The starting design is a 73-residue helical minibinder directed at an anti-sigma factor antagonist from Nonomuraea.

Target sequence: MTVLSADVRFDAAHPVVRLSGELDLTSSAVLREAIETALGCRPATVELDAEALTFCDSQGLRALLQVQHCVTNAGAALRLTHVHGTFLRVLELTQLDKAFAVDSATGRGAGDTRARA

Starting binder: GPEIKRLFAESAQLLIAADQTDDKAEKRRLIRRLAKVLKKLYRVIERDAPGSEDARLAYRILLDMFIGFEAEN

This is the structural model for those sequences.
């Protein structure tokens, strides 16, 4: 079991929270603290970089919704990047990607699935 | 099919709304409605896409999120 770690970087145009490990029930404190750190400079956008995320379950998704709410309440927008693998598939299938601004790693938007149906 | 996609969309919207509301009575109402939509979604998946591993995974994730919300409220 790999505990989620979150690294906050300020060397881009907006804060980037880089996620590593597993997004699950135990992730709430780590994720919230990283988001609060990122919001400290009152950014317009906070990026969550999911490239190193290896696992996400239902409780991890709940934690993600909670921080989305915190970011929007602070007047910022949350953007998910490098969303891939099972995490991308789950977001698309459940349509919870509608709750987030998801950058496509493949250059496709949410509409690609509709076009093939 | 289209009905499965619509029911997933409704389920996701209800989960998001329930998470965002602070009013306990409204949250419970949304959770009760979500339970009904998830029950219908299960039946429609079994009827129209019984072999779809993706639909079952997505349904299980939404169900698990619902159970977490219900236990807290």
């Amino acid at each position: 079991m790999t505990v989620l770690s979150a690294d906050v970087r300020f060397d881009a145009a907006h804060p980037v929270v880089r996620l590593s490990g597993e997004l699950d029930l135990t992730s709430s404190a780590v994720l919230r603290e990283a988001i609060e750190t990122a919001l400290g400079c009152r950014p317009a956008t906070v990026e969550l970089d999911a490239e190193a995320l290896t696992f996400c379950d239902s409780q991890g998704l709940r934690a993600l919704l909670q921080v989305q709410h915190c970011v929007t309440n602070a007047g910022a927008a949350l953007r998910l990047t490098h969303v891939h693998g099972t995490f991308l598939r789950v977001l698309e299938l459940t349509q919870l990607d509608k709750a987030f601004a998801v950058d496509s790693a493949t250059g496709r938007g949410a509409g690609d699935t509709r076009a093939r149906a | 099919g289209p009905e499965i996609k619509r029911l997933f969309a409704e389920s996701a919207q209800l989960l998001i709304a329930a998470d965002q509301t602070d009013d306990k009575a409204e949250k419970r109402r949304l959770i009760r409605r979500l339970a009904k939509v998830l029950k219908k979604l299960y039946r429609v998946i079994e009827r129209d896409a019984p072999g779809s591993e993706d639909a079952r995974l997505a349904y299980r994730i939404l169900l698990d999120m619902f159970i977490g919300f219900e236990a807290e409220n």

All structures and binding outcomes described here are computed predictions, not measurements. The binder rests on the target through helices 1 and 3. On helix 1, K5, F8, A12 and I16 lie along target Q95, L96 and A99. On helix 3, L57, A58, I61, L62 and M65 cover a largely nonpolar surface that includes target L61, V90, L93, T94 and L96. Salt bridges flank this row, joining binder D54 to target R89 and binder E72 to target R62. Each mutant is built on and compared with the current lead, initially the starting design.

The substitution I61W replaces a helix 3 isoleucine that rests against target S58 and V90. When it is introduced, predicted binding is greatly weakened, and the lead is unchanged. The mutant cannot be placed reliably on the target. This design may have difficulty accommodating the larger ring, but there are no contacts from which to judge.

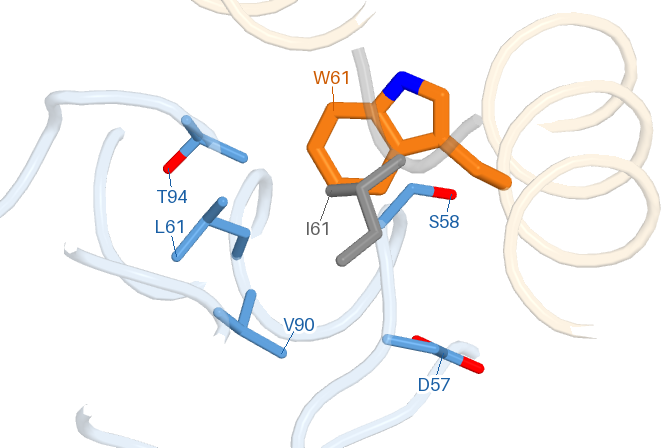
Binder I61W near target S58, L61, V90 and T94, with the old side chain in gray, the new one in orange and target residues in blue. Here and below, any dashes link polar atoms that lie close in one sampled model; a bond that most other predictions lack is treated as absent in the text.

L57D puts a carboxylate in place of a helix 3 leucine that touches target V90. Compared with the current lead, it is predicted to preserve affinity, and it is not retained. The aspartate gives up V90 and forms a salt bridge with target R89, so a charge pair may roughly compensate for the lost nonpolar contact.

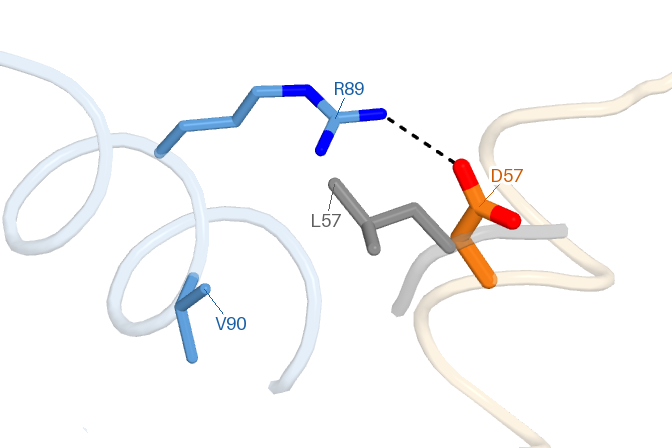
Binder L57D with target R89 and V90.

A9G removes the methyl group of a helix 1 alanine that only grazes target Q95. In the model, this makes the binder adhere more strongly, and the mutant becomes the current lead. Glycine is just as marginally in contact with Q95, so the contacts do not explain the gain.

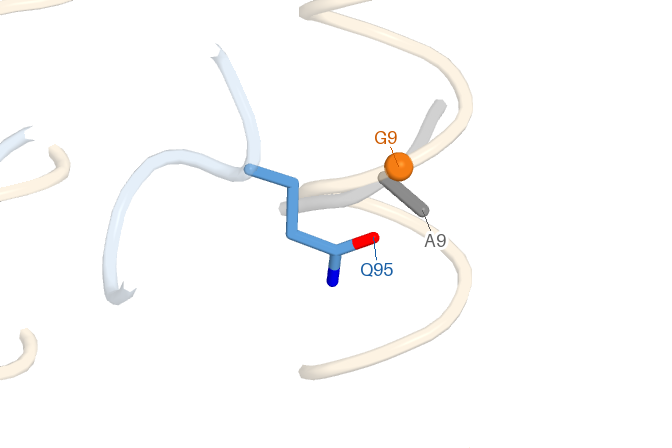
Binder A9G beside target Q95.

M65F exchanges a helix 3 methionine, seated among target S58, L61, R62 and L96, for phenylalanine. With this substitution present, the binder's hold is predicted to loosen, and methionine stays. The ring keeps target L61 and R62 and reaches L65, but loses S58 and L96. A flexible, unbranched chain probably follows this surface better than a rigid ring.

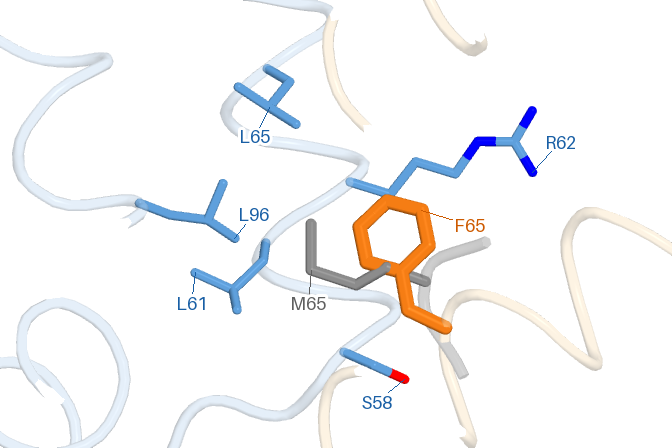
Binder M65F among target S58, L61, R62, L65 and L96.

D19L replaces a helix 1 aspartate that sits at the fringe of target L65 and Q66. Binding of this mutant is expected to be on par with the current lead, which is kept. Leucine settles against target L65, but that added nonpolar contact is apparently too limited to matter.

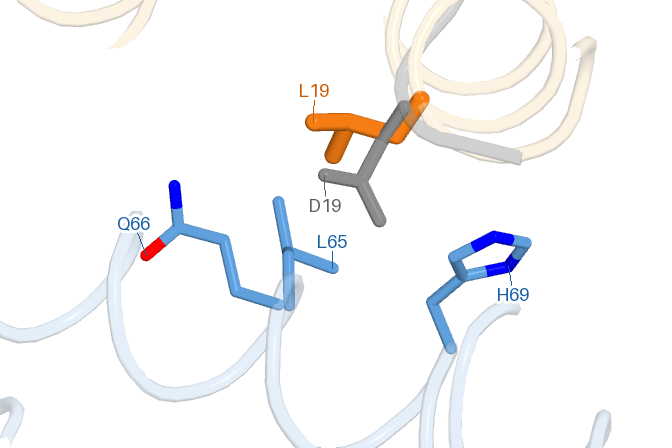
Binder D19L near target L65, Q66 and H69.

D19F places an aromatic ring at the same position, where aspartate scarcely reaches target L65 and Q66. The substitution is expected to raise affinity, and it joins A9G in the current lead. Phenylalanine lies against target R62, L65 and Q66, while binder D22 gains a hydrogen bond to target H69. The broad ring probably covers nonpolar parts of the arginine and glutamine side chains that leucine leaves exposed.

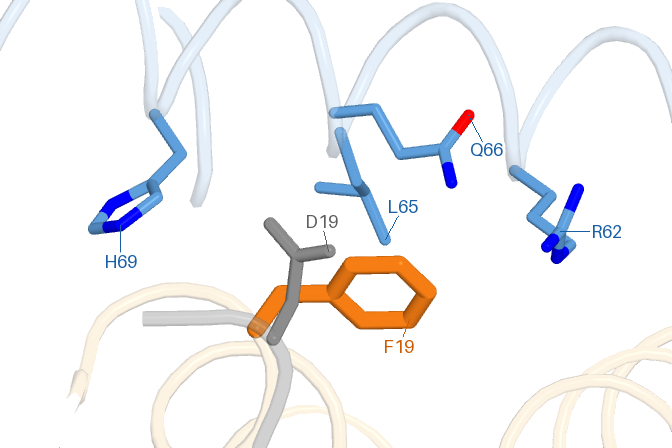
Binder D19F with target R62, L65, Q66 and H69.

L62F enlarges a helix 3 leucine that contacts target T94 and L96. Introducing it into the current lead weakens modelled binding, and it is dropped. The phenylalanine keeps only T94. Binder L57 gains target L93 and binder D64 hydrogen-bonds to target S58, but binder A58 loses T94 and binder M65 loses L96. The poorer coverage of T94 and L96 may outweigh the additions.

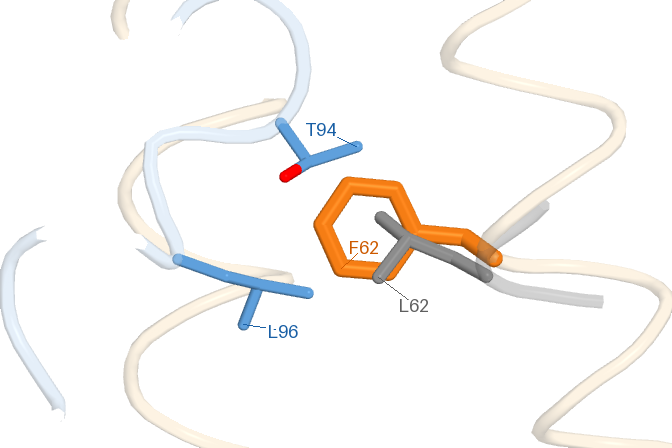
Binder L62F beside target T94 and L96.

A double mutant on helix 3 combines R60E, at a position with no persistent target contact, with L62Y, at the leucine touching target T94 and L96. Relative to the current lead, the pair is predicted to maintain affinity, and neither is carried forward. Binder E60 also lacks a steady partner, while Y62 keeps both contacts and hydrogen-bonds to the T94 backbone. Binder L15 gains target L96 and binder D64 engages target S58, although binder A58 loses T94. The hydroxyl may offset the cost of a ring here, but its effect cannot be separated from that of R60E.

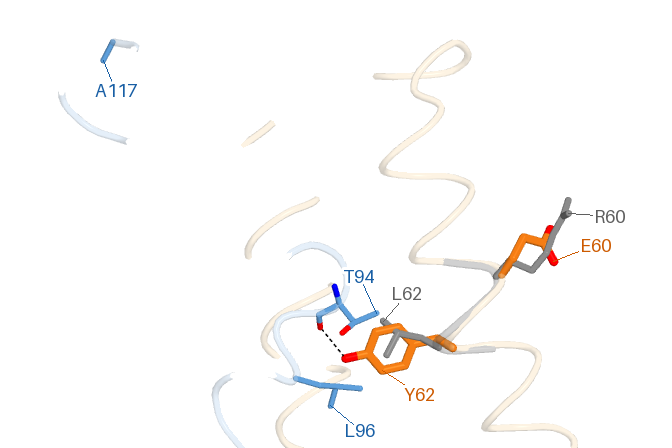
Binder L62Y and R60E with target T94, L96 and A117.

F19R puts a positive charge where the helix 1 phenylalanine covers target R62, L65 and Q66. This leaves the binder far less adherent in the prediction, and the lead keeps F19. Arginine still touches target L65 but sits close to target R62, and the hydrogen bond from binder D22 to target H69 disappears. Charge repulsion and loss of the ring probably dominate, despite added contacts from binder F8 to target Q95 and binder A12 to target L96.

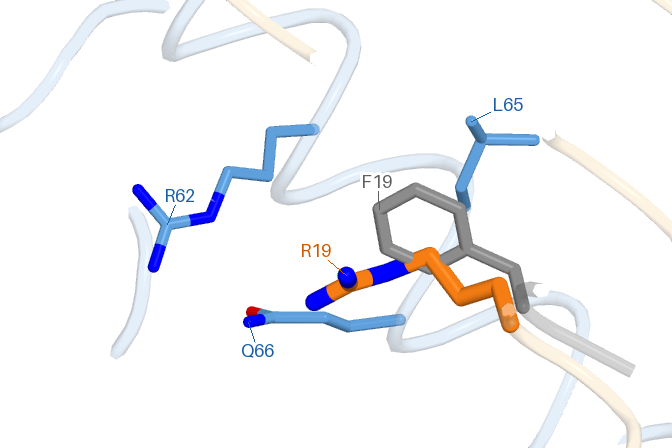
Binder F19R near target R62, L65 and Q66.

I61W is now made in the lead carrying A9G and D19F, where the isoleucine touches target S58, V90 and T94. With tryptophan present, the computed grip on the target holds steady, and the lead is unchanged. The ring contacts target D57, S58, L61 and V90, along with the C-terminal A115, R116 and A117. Binder A12 and L15 also gain target L96, and binder L57 gains V90. The contrast with the earlier I61W mutant suggests that tolerance of this ring depends on the rest of the binder. It also shows that a wider footprint need not improve predicted binding.

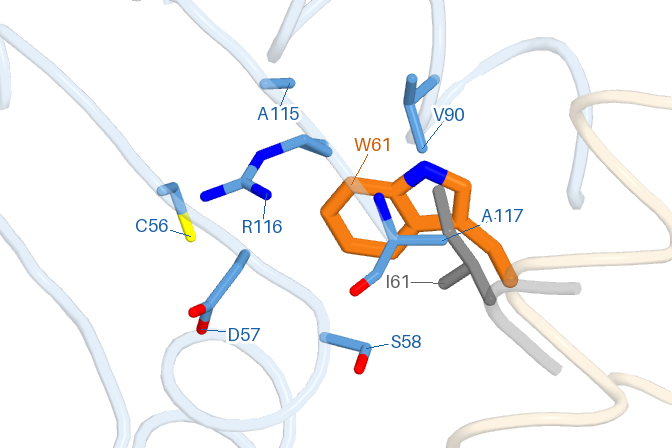
Binder I61W with target D57, S58, V90 and A115 through A117.

M65F is likewise repeated in this lead, whose methionine lies against target S58, L61 and L96. Binding is expected to be much weaker than that of the current lead, and the mutant is set aside. Phenylalanine again contacts target L61, R62 and L65 while leaving S58 and L96. Binder A12 and L15 pick up L96, but this does not appear to make up for a poorly matched shape at position 65.

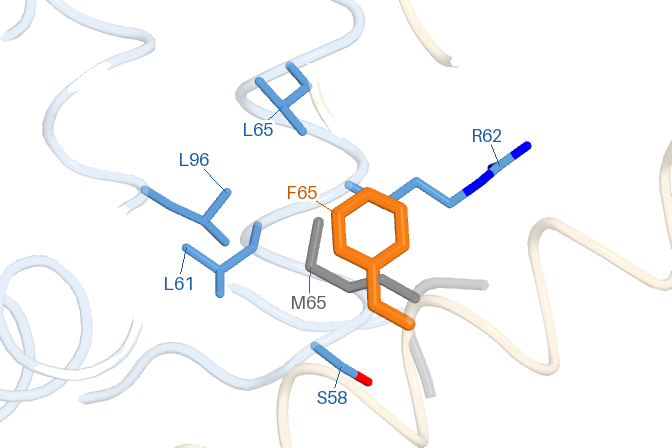
Binder M65F with target S58, L61, R62, L65 and L96.

M65E and E72A together alter the methionine that contacts target S58, L61 and L96 and the helix 3 glutamate paired with target R62. They are expected to lower affinity sharply, and neither is kept. No dependable binding arrangement emerges. Burying a carboxylate against leucines and removing a salt bridge could each be costly, and this mutant does not distinguish between them.

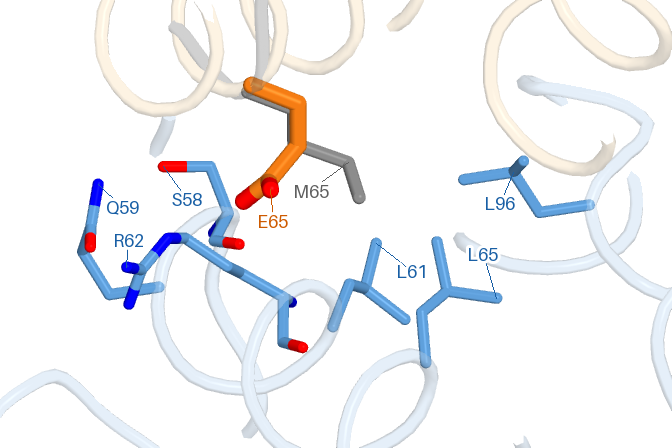
Binder M65E, with the mutant laid onto the earlier design's pose, near target S58, L61, R62, L65 and L96.

I61E introduces an acid where the binder's isoleucine meets target S58, V90 and T94. When it enters the current lead, predicted binding is severely weakened, so isoleucine remains. Glutamate hydrogen-bonds to the S58 backbone and still touches V90 but loses T94, while binder M65 gains target L65. The hydrogen bond probably cannot repay the cost of stripping water from a charged group at this site.

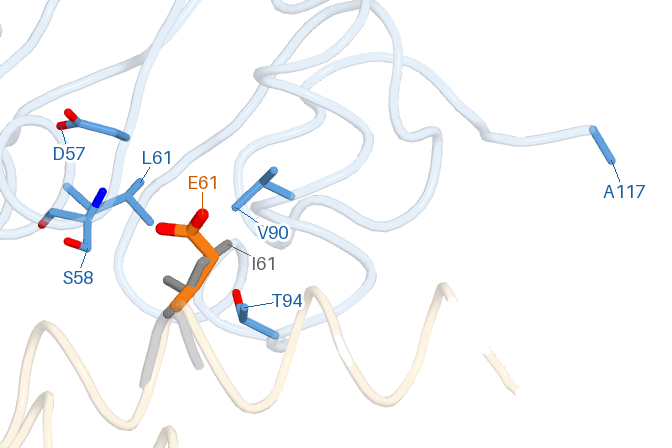
Binder I61E among target D57, S58, L61, V90 and T94.

F19Y adds a hydroxyl to the ring lying on target R62, L65 and Q66, and the accompanying M65W replaces the methionine on target S58, L61 and L96. Against the current lead, the pair is predicted to reduce affinity greatly, and both are discarded. The complex cannot be modelled with confidence. A poor fit for tryptophan would agree with the M65F results, although a contribution from tyrosine cannot be excluded.

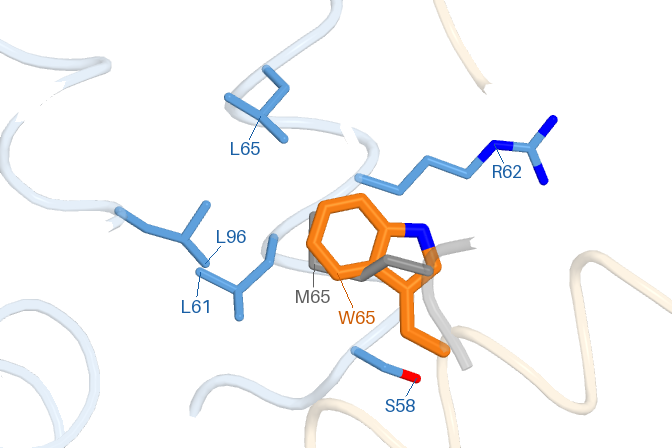
Binder M65W with target S58, L61, R62, L65 and L96.

F8I and L15V place smaller, β-branched side chains on helix 1, where F8 only skims target L93, T94 and Q95 in this lead and L15 brushes target L96. Together they make the binder cling more tightly in the model, and this mutant becomes the current lead. Binder I8 now sits against T94 and Q95, and V15 and A12 against L96. Binder D64 contacts and hydrogen-bonds to target S58, while binder M65 loses L96. The compact side chains may let helix 1 seat more closely, but neither substitution can be credited alone.

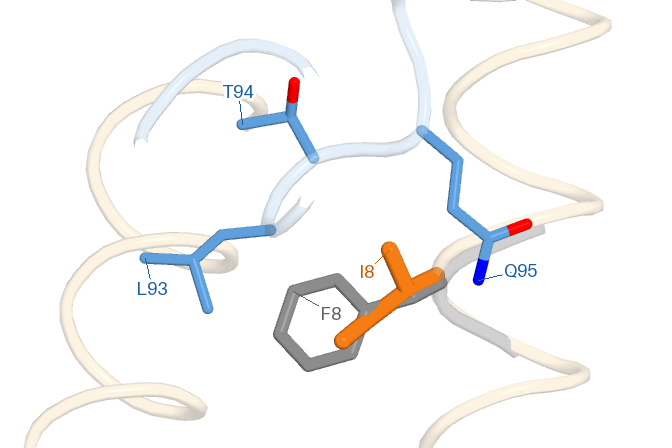
Binder F8I beside target L93, T94 and Q95.

F19L and E72D shrink both the residue covering target R62, L65 and Q66 and the acid paired with target R62. With both present, the hold on the target is predicted to slacken, and the lead stands. Binder D72 keeps the salt bridge, but L19 touches only target L65. Binder V15 and L62 lose target L96 and binder I16 loses target K98, whereas binder Q20 gains target H69 and binder M65 regains L96. Loss of the ring is a plausible cause, given the earlier D19L and D19F results, though the shorter acid may contribute.

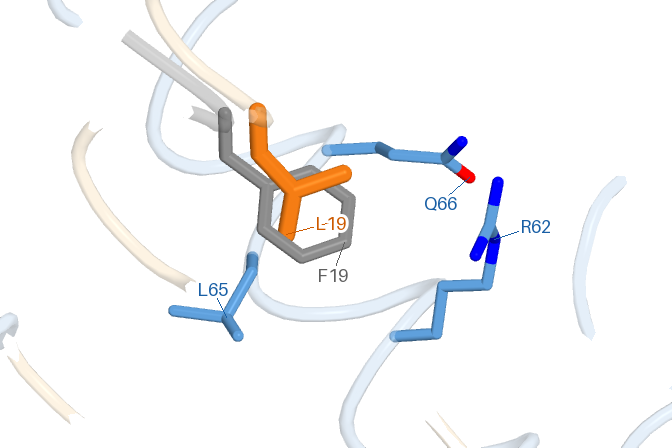
Binder F19L near target R62, L65 and Q66.

K5T replaces a helix 1 lysine that makes a backbone hydrogen bond to target Q95. The expected binding matches that of the current lead, and lysine is retained. Threonine makes the same bond, which suggests that this main-chain interaction depends little on the side chain.

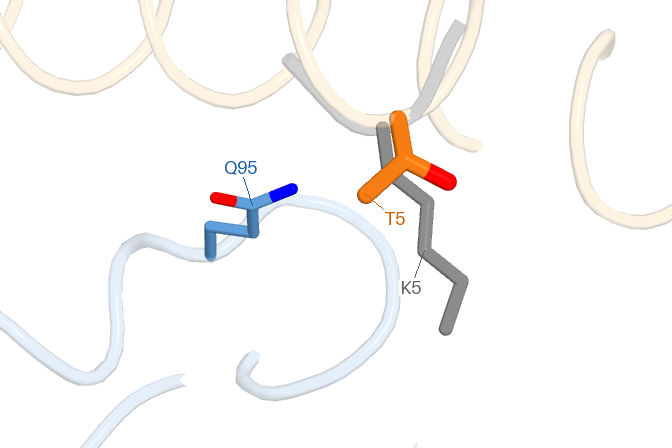
Binder K5T beside target Q95.

G9Y installs a large aromatic residue where the helix 1 glycine hardly meets target Q95. It is expected to leave affinity intact, and it is not adopted. Tyrosine rests against Q95 without evident benefit. Since glycine outperforms alanine yet is matched by tyrosine, side-chain size alone does not account for this position.

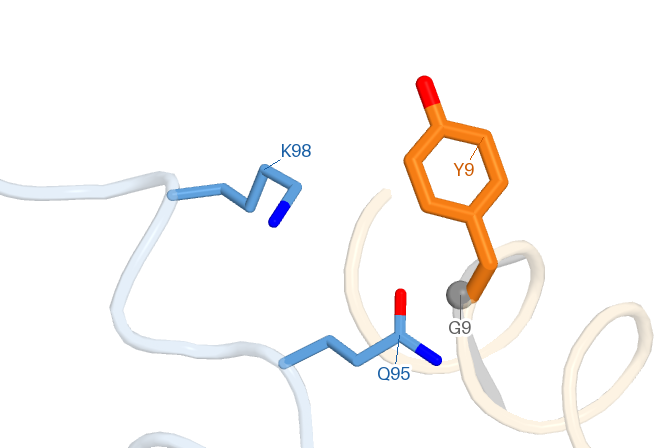
Binder G9Y with target Q95 and K98.

The best design overall carries F8I, A9G, L15V and D19F. It is predicted to bind far better than the starting design, and its interface is modelled with confidence.

Final binder: GPEIKRLIGESAQLVIAAFQTDDKAEKRRLIRRLAKVLKKLYRVIERDAPGSEDARLAYRILLDMFIGFEAEN

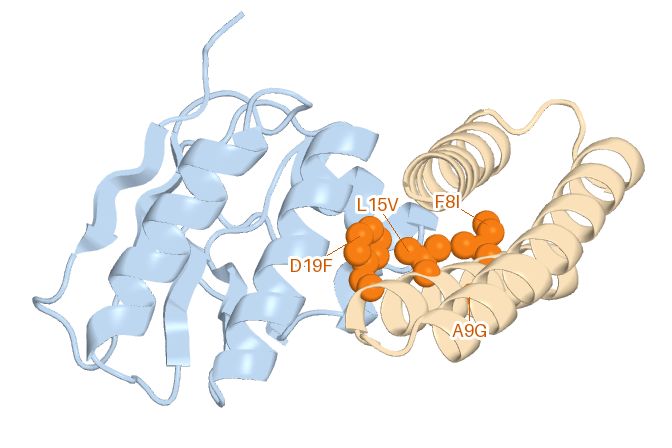
The whole final complex, with the target in pale blue, the binder in pale orange and side chains that differ from the start as orange spheres.

For this target, the predictions favor a nonpolar row on binder helix 3, formed by A58, I61, L62 and M65, over target S58, L61, V90, L93, T94 and L96. Flexible methionine is preferred at binder position 65, and aliphatic residues suffice at 61 and 62. Polar contacts border the row, from binder D54, D64 and E72 to target R89, S58 and R62, respectively, although their individual contributions are untested. On helix 1, the predictions favor phenylalanine at 19, spanning target R62, L65 and Q66, with nearby binder D22 reaching target H69. They also favor isoleucine at 8 together with valine at 15, facing target T94 through L96, and glycine over alanine at 9 for reasons that remain unclear.

The predictions argue against an acid at binder position 61, a positive charge at 19 beside target R62, and phenylalanine at 62 or 65. Tryptophan at 61 is at best neutral, and both double mutants with glutamate or tryptophan at 65 fare very poorly. Added bulk or an extra hydrogen bond is not enough by itself, and the favored side chains are those that suit the shape and charge of the target surface they cover.